# Fitting a minibinder to a bacterial cytidylyltransferase

A phenylalanine flanked by aspartates marks this site on the target, a bacterial phosphocholine cytidylyltransferase family protein. The binder is a helical chain of 74 residues. All structures and outcomes here are computed rather than measured, with effects on binding inferred from models of the complex.

Target sequence: MVKTAVILAAGLGSRLKNRTSQIPKGFITVGGKSLIEQSVSKLLKSGIEKILIGTGHAAEHYDRFARNYSGTVVCVRNEKYAETGSMFTLYNMKDFIDDGFLLLESDLLYDRRGLTILQELTEPDVILASGRTDSNDEVFIEADSNGNLVKMSKNSADLKSIFGELVGITKISYPTFQKMCRFAAKEFSIQPKLDYEYALVGISGSTKILVKKIEDFVWCEIDDETHLQRAEGYIFPKIKEQI

Starting binder: MPELSPSARAAVERLHELRREAGREPGSRKARVAAKIAILLVMNGMSAEERAILRAELGLSSDEELEQYFGQPA

Modelled complex:
């Protein structure tokens, strides 16, 4: 089991401009609580003892939030958030990471079962995947016959087959994190907007990264009004029912 | 003269203690990471005004310099 989580929260919420022009996406509320509050609660219940949040856009909101957690939640600001992608946000945190961790995106509403499954697996590097969501923001995953990561793309035509869809929750060992950082350091001059999932693809030829698919995994990202409406009307009730 | 709150003062004193401890005995990589996290916790927990008070006390001109100062063994 890992004891550290990293939440990547530097991004702009452009498709929800009226809701996120002044606050980060993680503070969008569903069921009366913010996404970040719900995620931190689930992480703490799943054996996590330290939560690092990579911030950028409107970072002061996360700083105030973290004060409620007596040092368990620590924010690291990516000052270059407007010019960089999620892999740079993670890379910017490397001096504060010393062990394996769960890596999460900040705009997720999800069933805590996903965290339990990843923590119980003995594999040190595991990507959580779901079945079909029809979200119009899918990142499709190709895996080999052993279930290990081969490729990811937003365009399914780039893949030989679709094993599942990226949830945005990943267990990463410290050696794999170091490989991601070495890969990314070479790539940033070419791809300053590199996202972390494509750093995982970039090292997959030399690192076995299991893709654990949960066909009926209950989750969503919240990046537009359609996602928010589905989160409130369907996803949140379904998560609450399974508690 | 503006002063740090008692809680901010106590947090800063903790950082001074960590600097002194690091000066007496080099830490492991995990200990050095924990010290860097402690510095962030204190800096992020202070207001901009409180960080300015601390910079003035230490003769420093930026928050980056504050982090560097506390990151150096005493």
């Amino acid at each position: 089991m890992v004891k550290t989580a990293v939440i990547l929260a530097a991004g702009l919420g452009s498709r929800l401009k009226n809701r996120t022009s002044q606050i980060p996406k993680g503070f969008i509320t569903v069921g009366g609580k913010s996404l970040i509050e719900q995620s931190v609660s689930k992480l703490l219940k799943s054996g996590i003892e330290k939560i690092l949040i990579g911030t950028g856009h409107a970072a002061e909101h996360y700083d105030r939030f973290a004060r409620n957690y007596s040092g368990t939640v620590v924010c690291v600001r990516n000052e270059k958030y407007a010019e960089t992608g999620s892999m740079f946000t993670l890379y910017n945190m490397k001096d504060f990471i010393d062990d394996g961790f769960l890596l999460l995106e900040s705009d997720l509403l999800y069933d805590r079962r996903g965290l339990t499954i990843l923590q119980e697996l003995t594999e040190p590097d595991v990507i959580l995947a779901s079945g079909r969501t029809d979200s119009n923001d899918e990142v499709f995953i190709e895996a080999d016959s052993n279930g290990n990561l081969v490729k990811m793309s937003k365009n399914s035509a780039d893949l030989k087959s679709i094993f599942g869809e990226l949830v945005g929750i990943t267990k990463i060992s410290y050696p794999t994190f170091q490989k991601m950082c070495r890969f990314a350091a070479k790539e940033f001059s070419i791809q300053p907007k590199l996202d972390y999932e494509y750093a995982l693809v970039g090292i997959s030829g030399s690192t076995k990264i299991l893709v654990k698919k949960i066909e009926d995994f209950v989750w969503c990202e919240i990046d537009d009004e359609t996602h928010l409406q589905r989160a409130e009307g369907y996803i949140f009730p379904k998560i609450k029912e399974q508690i | 003269m503006p002063e740090l709150s008692p809680s901010a003062r106590a947090a800063v004193e903790r950082l001074h203690e960590l600097r002194r401890e690091a000066g007496r005995e080099p830490g492991s990589r995990k200990a050095r990471v924990a010290a860097k996290i402690a510095i962030l916790l204190v800096m992020n927990g202070m207001s901009a005004e409180e960080r300015a008070i601390l910079r003035a006390e230490l003769g420093l001109s930026s928050d980056e310099e504050l982090e560097q100062y506390f990151g150096q063994p005493a």

Initially, binder helix 2 covers that phenylalanine, F96, along with target V74, and meets the acidic target residues D98 and D99.

## The rim and the acidic patch

Problem: What does the replacement N44→T do at the end of binder helix 2?

Solution: It is predicted to improve binding and is kept. N44 hydrogen-bonds to target R67 and the C75 backbone, whereas threonine only grazes R67. Binder I37 loses target V74, but binder A11 and R14 gain target S70 and G71, so the benefit may come from seating helix 1.

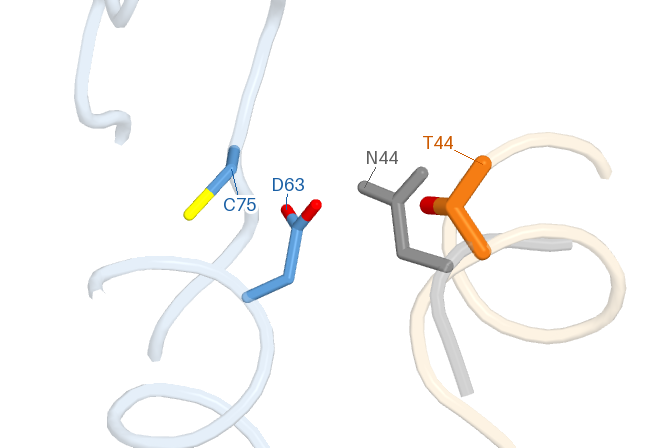
N44→T near target D63 and C75, with the old side chain gray, the new one orange and target residues blue. These views use one predicted model apiece and draw its polar contacts as dashes; the text goes by what most predictions agree on, which may be fewer bonds.

Problem: How does A11→R in helix 1 compare with the best design so far?

Solution: The calculation disfavors it. Alanine rests against target S70, while the much longer arginine finds no stable partner in this candidate.

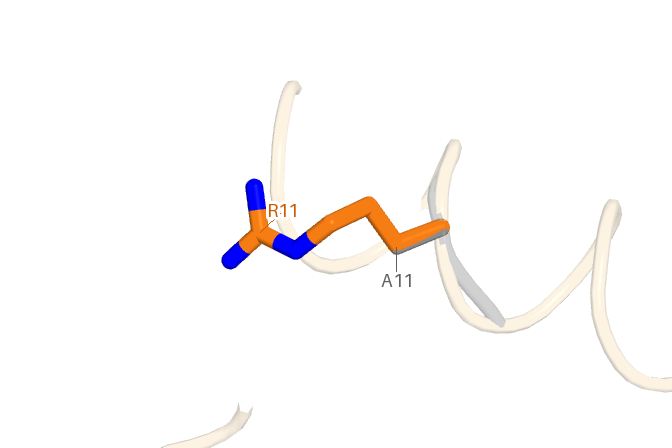
A11→R, with the old binder overlaid on the new pose and no target residue near enough to draw.

Problem: What follows from K30→N in helix 2?

Solution: Predicted binding is greatly impaired. K30 forms a salt bridge with target D98, and the asparagine variant cannot be placed reliably. A short, neutral side chain probably lacks the reach and charge this patch needs.

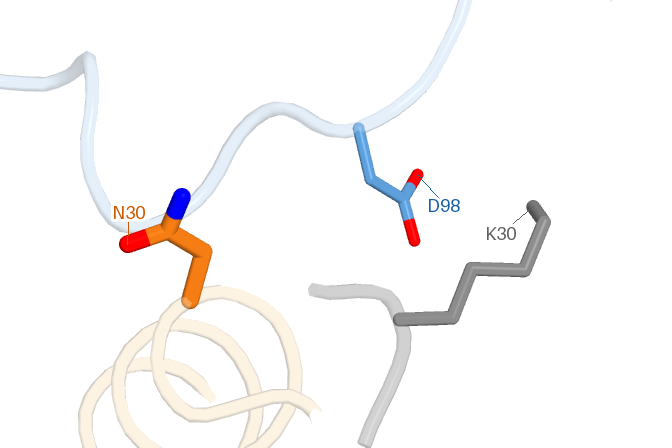
K30→N beside target D98, with the variant overlaid on the earlier pose.

Problem: How does helix 1 respond to A10→W?

Solution: This candidate is strongly disfavored. Alanine only brushes target S70, and tryptophan packs against it. That added contact does not explain the loss.

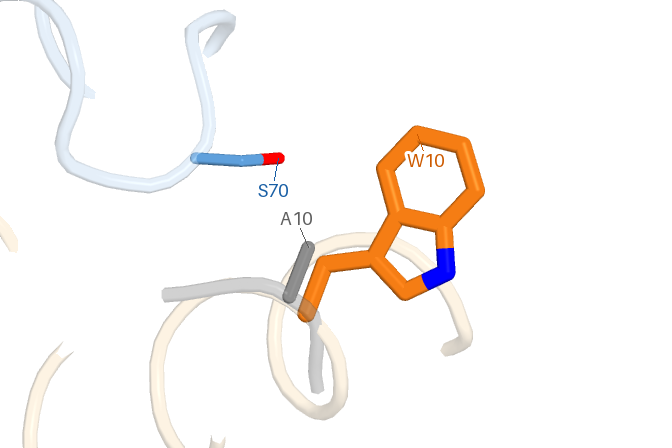
A10→W beside target S70.

## The central face and its surroundings

Problem: What happens with E17→R/K36→R, in helices 1 and 2?

Solution: The pair is predicted to impair binding greatly. Neither residue at position 17 holds a target contact. R36 retains lysine's packing on target D95 and F96 and adds a salt bridge to D95 and a hydrogen bond to its backbone. However, binder A11 and R14 leave target S70 and G71, which may outweigh those gains. Neither replacement can be blamed alone.

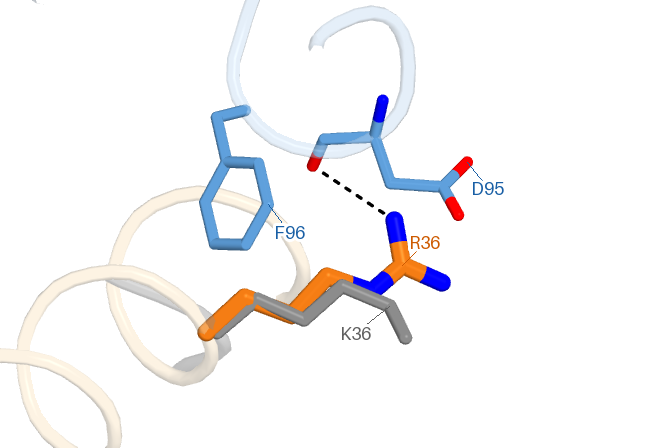
K36→R beside target D95 and F96.

Problem: What is the effect of I53→E in helix 3?

Solution: It is disfavored by the calculation. Neither side chain engages the target steadily. Binder T44 gains a backbone hydrogen bond to target R67, but A11 and R14 lose their contacts. Exchanging a hydrophobic residue for a charge may disturb the binder's own packing.

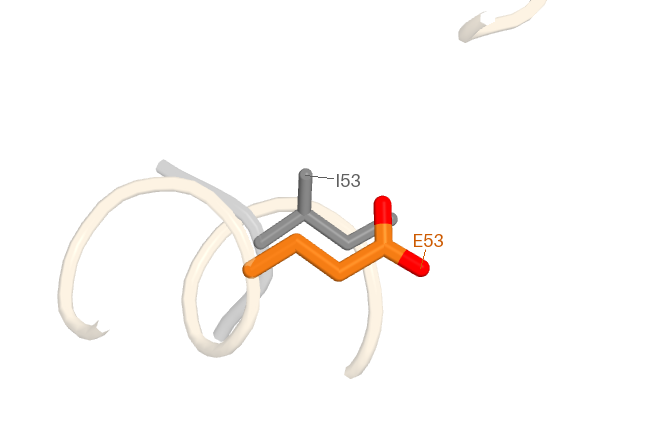
I53→E, with the old binder overlaid on the new pose and no target residue within drawing range.

Problem: How does V33→Y fare in helix 2?

Solution: The calculation strongly disfavors it. Valine fits against target F96 and D98, whereas tyrosine yields no dependable model of the complex. Its ring may be too large for the space.

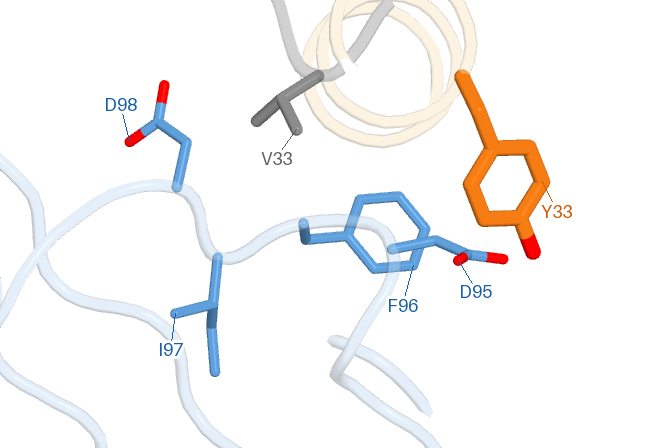
V33→Y overlaid on the earlier pose, near target D95, F96, I97 and D98.

Problem: What does M46→F do in the loop after helix 2?

Solution: Modelled binding falls sharply. Methionine lightly touches target R67, but phenylalanine holds no contact, and binder A11 and R14 disengage. In this setting, the rigid ring may shift how the binder sits.

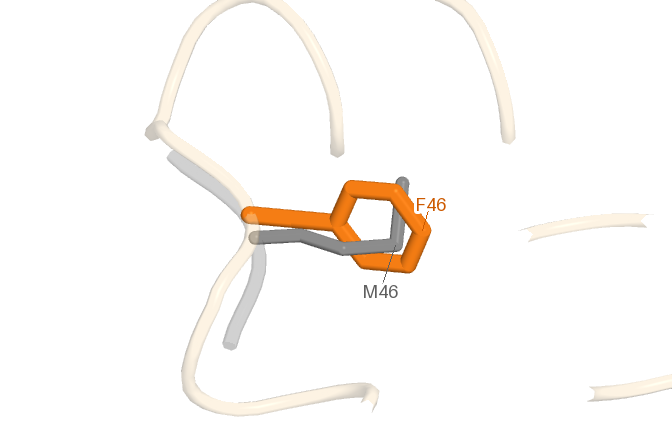
M46→F, with the old binder overlaid on the new pose and no target residue close enough to show.

Problem: What comes of L40→W in helix 2?

Solution: It is predicted to impair binding severely. Leucine lies against target V74 and F96. Tryptophan keeps F96 and hydrogen-bonds to the target C75 backbone, but gives up V74, while binder A11 and R14 lose their contacts. Its bulk plausibly pushes helix 1 away.

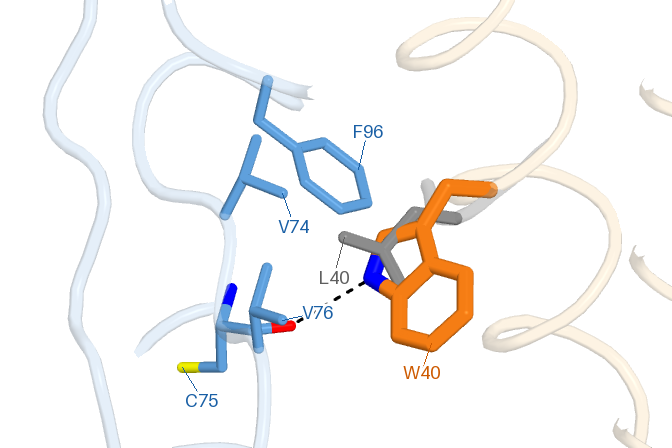
L40→W among target V74, C75, V76 and F96.

Problem: How does S7→D/K36→M, spanning helices 1 and 2, compare?

Solution: The calculation disfavors the pair. S7 hydrogen-bonds to target S70 and the R67 backbone, while aspartate merely skims target N68 and S70. M36 preserves packing on target D95 and F96 but lacks lysine's charge. Either change could be responsible.

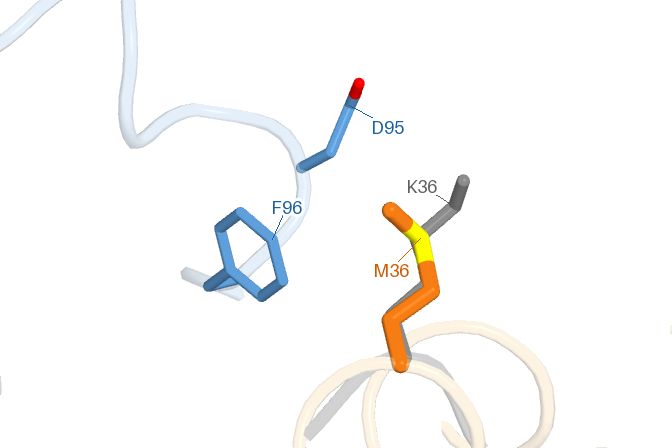
K36→M beside target D95 and F96.

Problem: What does L40→Q do in helix 2?

Solution: It is predicted to improve binding and joins N44→T in the best design so far. Glutamine retains leucine's packing on target V74 and F96 and adds a hydrogen bond to the C75 backbone. Tryptophan also makes that bond, so glutamine's advantage probably lies in being slim enough to preserve the surrounding contacts.

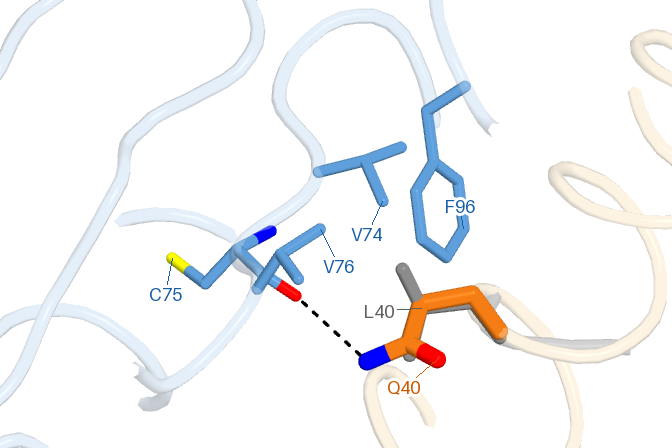
L40→Q among target V74, C75, V76 and F96.

Problem: How does helix 2 respond to V33→H/I37→Y?

Solution: This candidate is heavily disfavored. H33 keeps target D98, adds D95 and I97, and hydrogen-bonds to the D95 backbone. Y37 keeps target K50, adds L52 and V74, and bonds to the G71 backbone. Both lose the F96 packing that valine and isoleucine provide, a likely cost, though their effects cannot be separated.

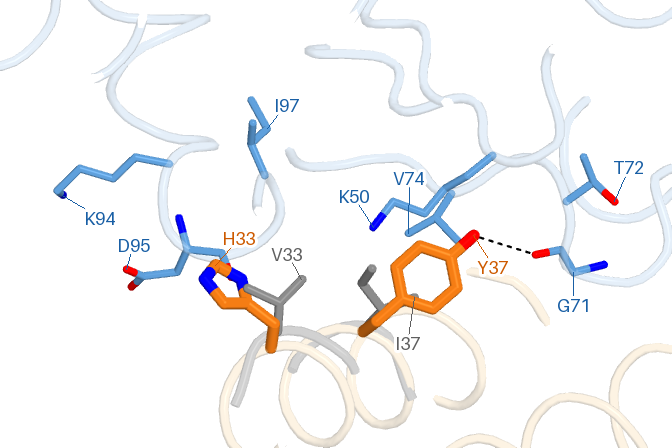
V33→H/I37→Y with target residues including K50, G71, V74, D95 and I97.

## The helices and the adjoining loop

Problem: With Q40 in place, what does A11→R do?

Solution: Predicted binding is greatly impaired. Arginine gives up alanine's contact with target S70 and finds no substitute. Binder S7 and R14 also lose target R67 and G71. New contacts from binder L41 and T44 apparently cannot compensate for loosening helix 1.

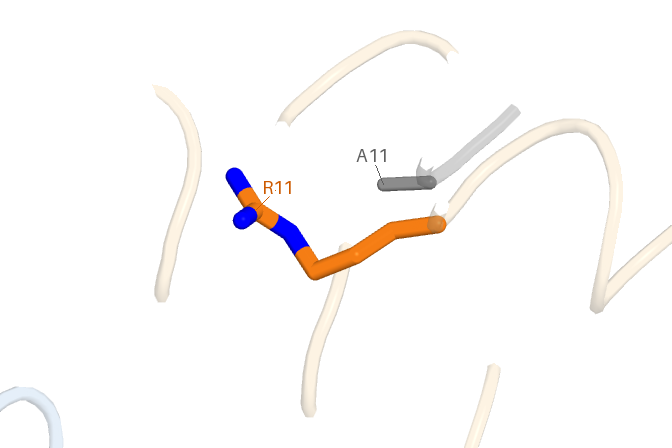
A11→R, with the old binder overlaid on the new pose and no target residue near enough to draw.

Problem: What is the effect of K36→H in helix 2?

Solution: The calculation strongly disfavors it. Lysine lies along target D95 and F96, but with histidine the binder's placement becomes uncertain. A short, mostly neutral ring may be a poor substitute for a flexible, charged chain.

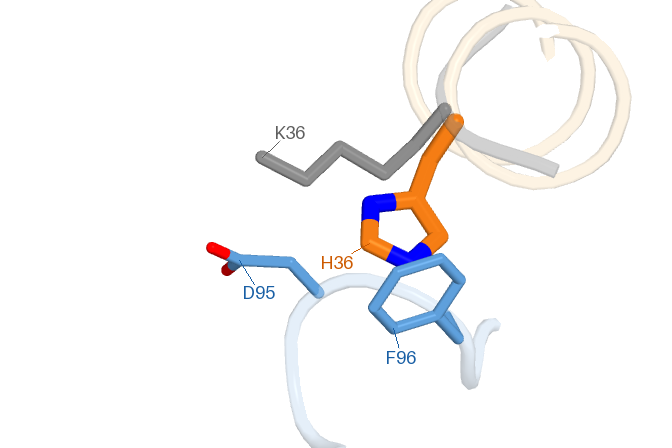
K36→H overlaid on the earlier pose, beside target D95 and F96.

Problem: How does M46→F fare in the binder carrying Q40?

Solution: It is favored by the calculation and carried forward. Like methionine, phenylalanine only grazes target R67, but binder Q40 gains target V76 and binder L41 gains V74, suggesting an indirect benefit. This candidate differs from the earlier M46→F candidate only at position 40, so the replacement's predicted effect depends on that residue.

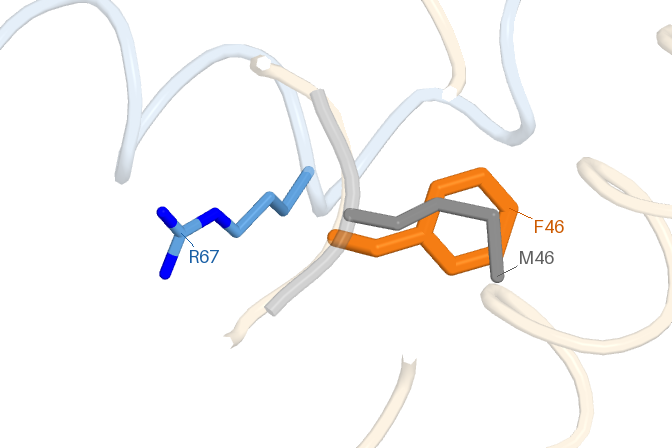
M46→F near target R67.

Problem: What happens with A11→R/S47→T, in helix 1 and the loop?

Solution: The pair is predicted to improve binding and is kept. Where alanine meets only target S70, arginine packs on S70 and R67 and hydrogen-bonds to the R67 backbone, despite their like charges. Position 47 brushes R67 before and after. Since A11→R alone is disfavored in the earlier settings, F46, T47 or both may help arginine settle.

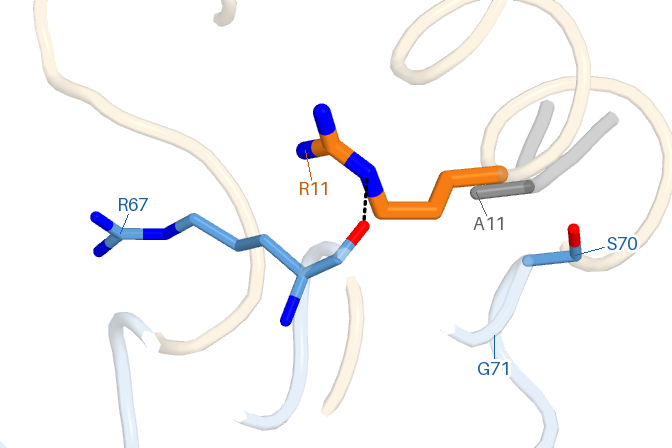
A11→R beside target R67, S70 and G71.

Problem: What does A10→E do in helix 1?

Solution: Predicted binding is essentially unchanged, so alanine stays. Glutamate keeps the packing on target S70 and adds a hydrogen bond to it, perhaps offset by the cost of stripping water from its charge.

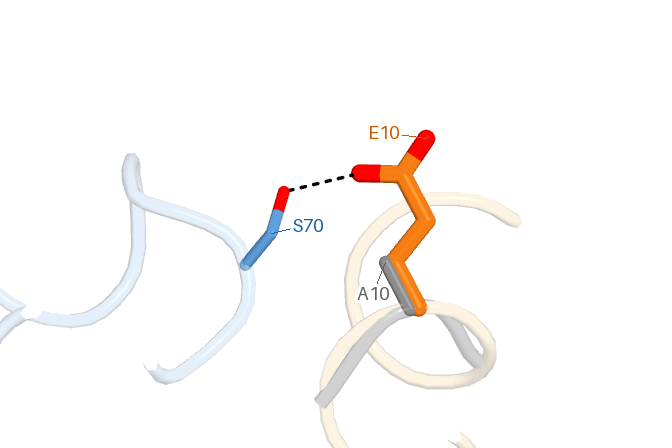
A10→E beside target S70.

## The whole interface

The best design overall carries A11→R/L40→Q/N44→T/M46→F/S47→T. The calculation strongly favors it over the start and models its interface with confidence.

Final binder: MPELSPSARARVERLHELRREAGREPGSRKARVAAKIAIQLVMTGFTAEERAILRAELGLSSDEELEQYFGQPA

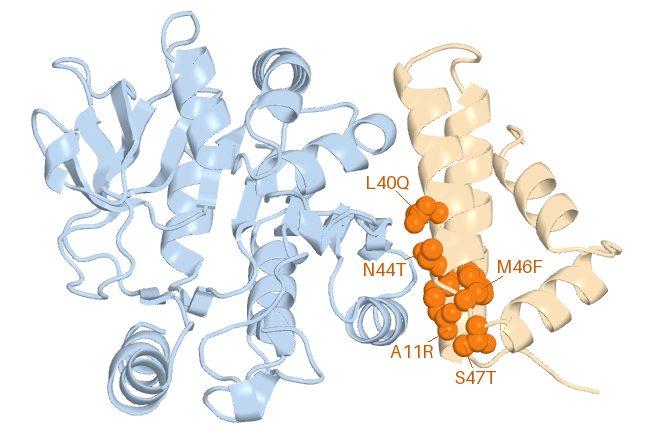
The final complex, with the target pale blue, the binder pale orange and side chains that differ from the start as orange spheres.

The predictions favor a helix 2 that covers target F96 with compact, hydrophobic V33 and I37, and meets target D98 and D95 with long, positive R29, K30 and K36. Position 40 suits a slim glutamine that packs while bonding to the target C75 backbone, with hydrophobic L41 against target G71 and V74.

They also favor keeping helix 1 against target R67, S70 and G71, through a hydrogen-bonding S7, a small A10 and the long R14. Threonine is preferred to asparagine at position 44. F46 is favored only alongside Q40, and R11 only in the design that also has F46 and T47.

The calculations argue against bulky rings at binder positions 10, 33, 36 and 40, removing the charge at 30, and placing an acid at 53. New hydrogen bonds appear not to pay when they come at the expense of F96 packing or the contacts of helix 1.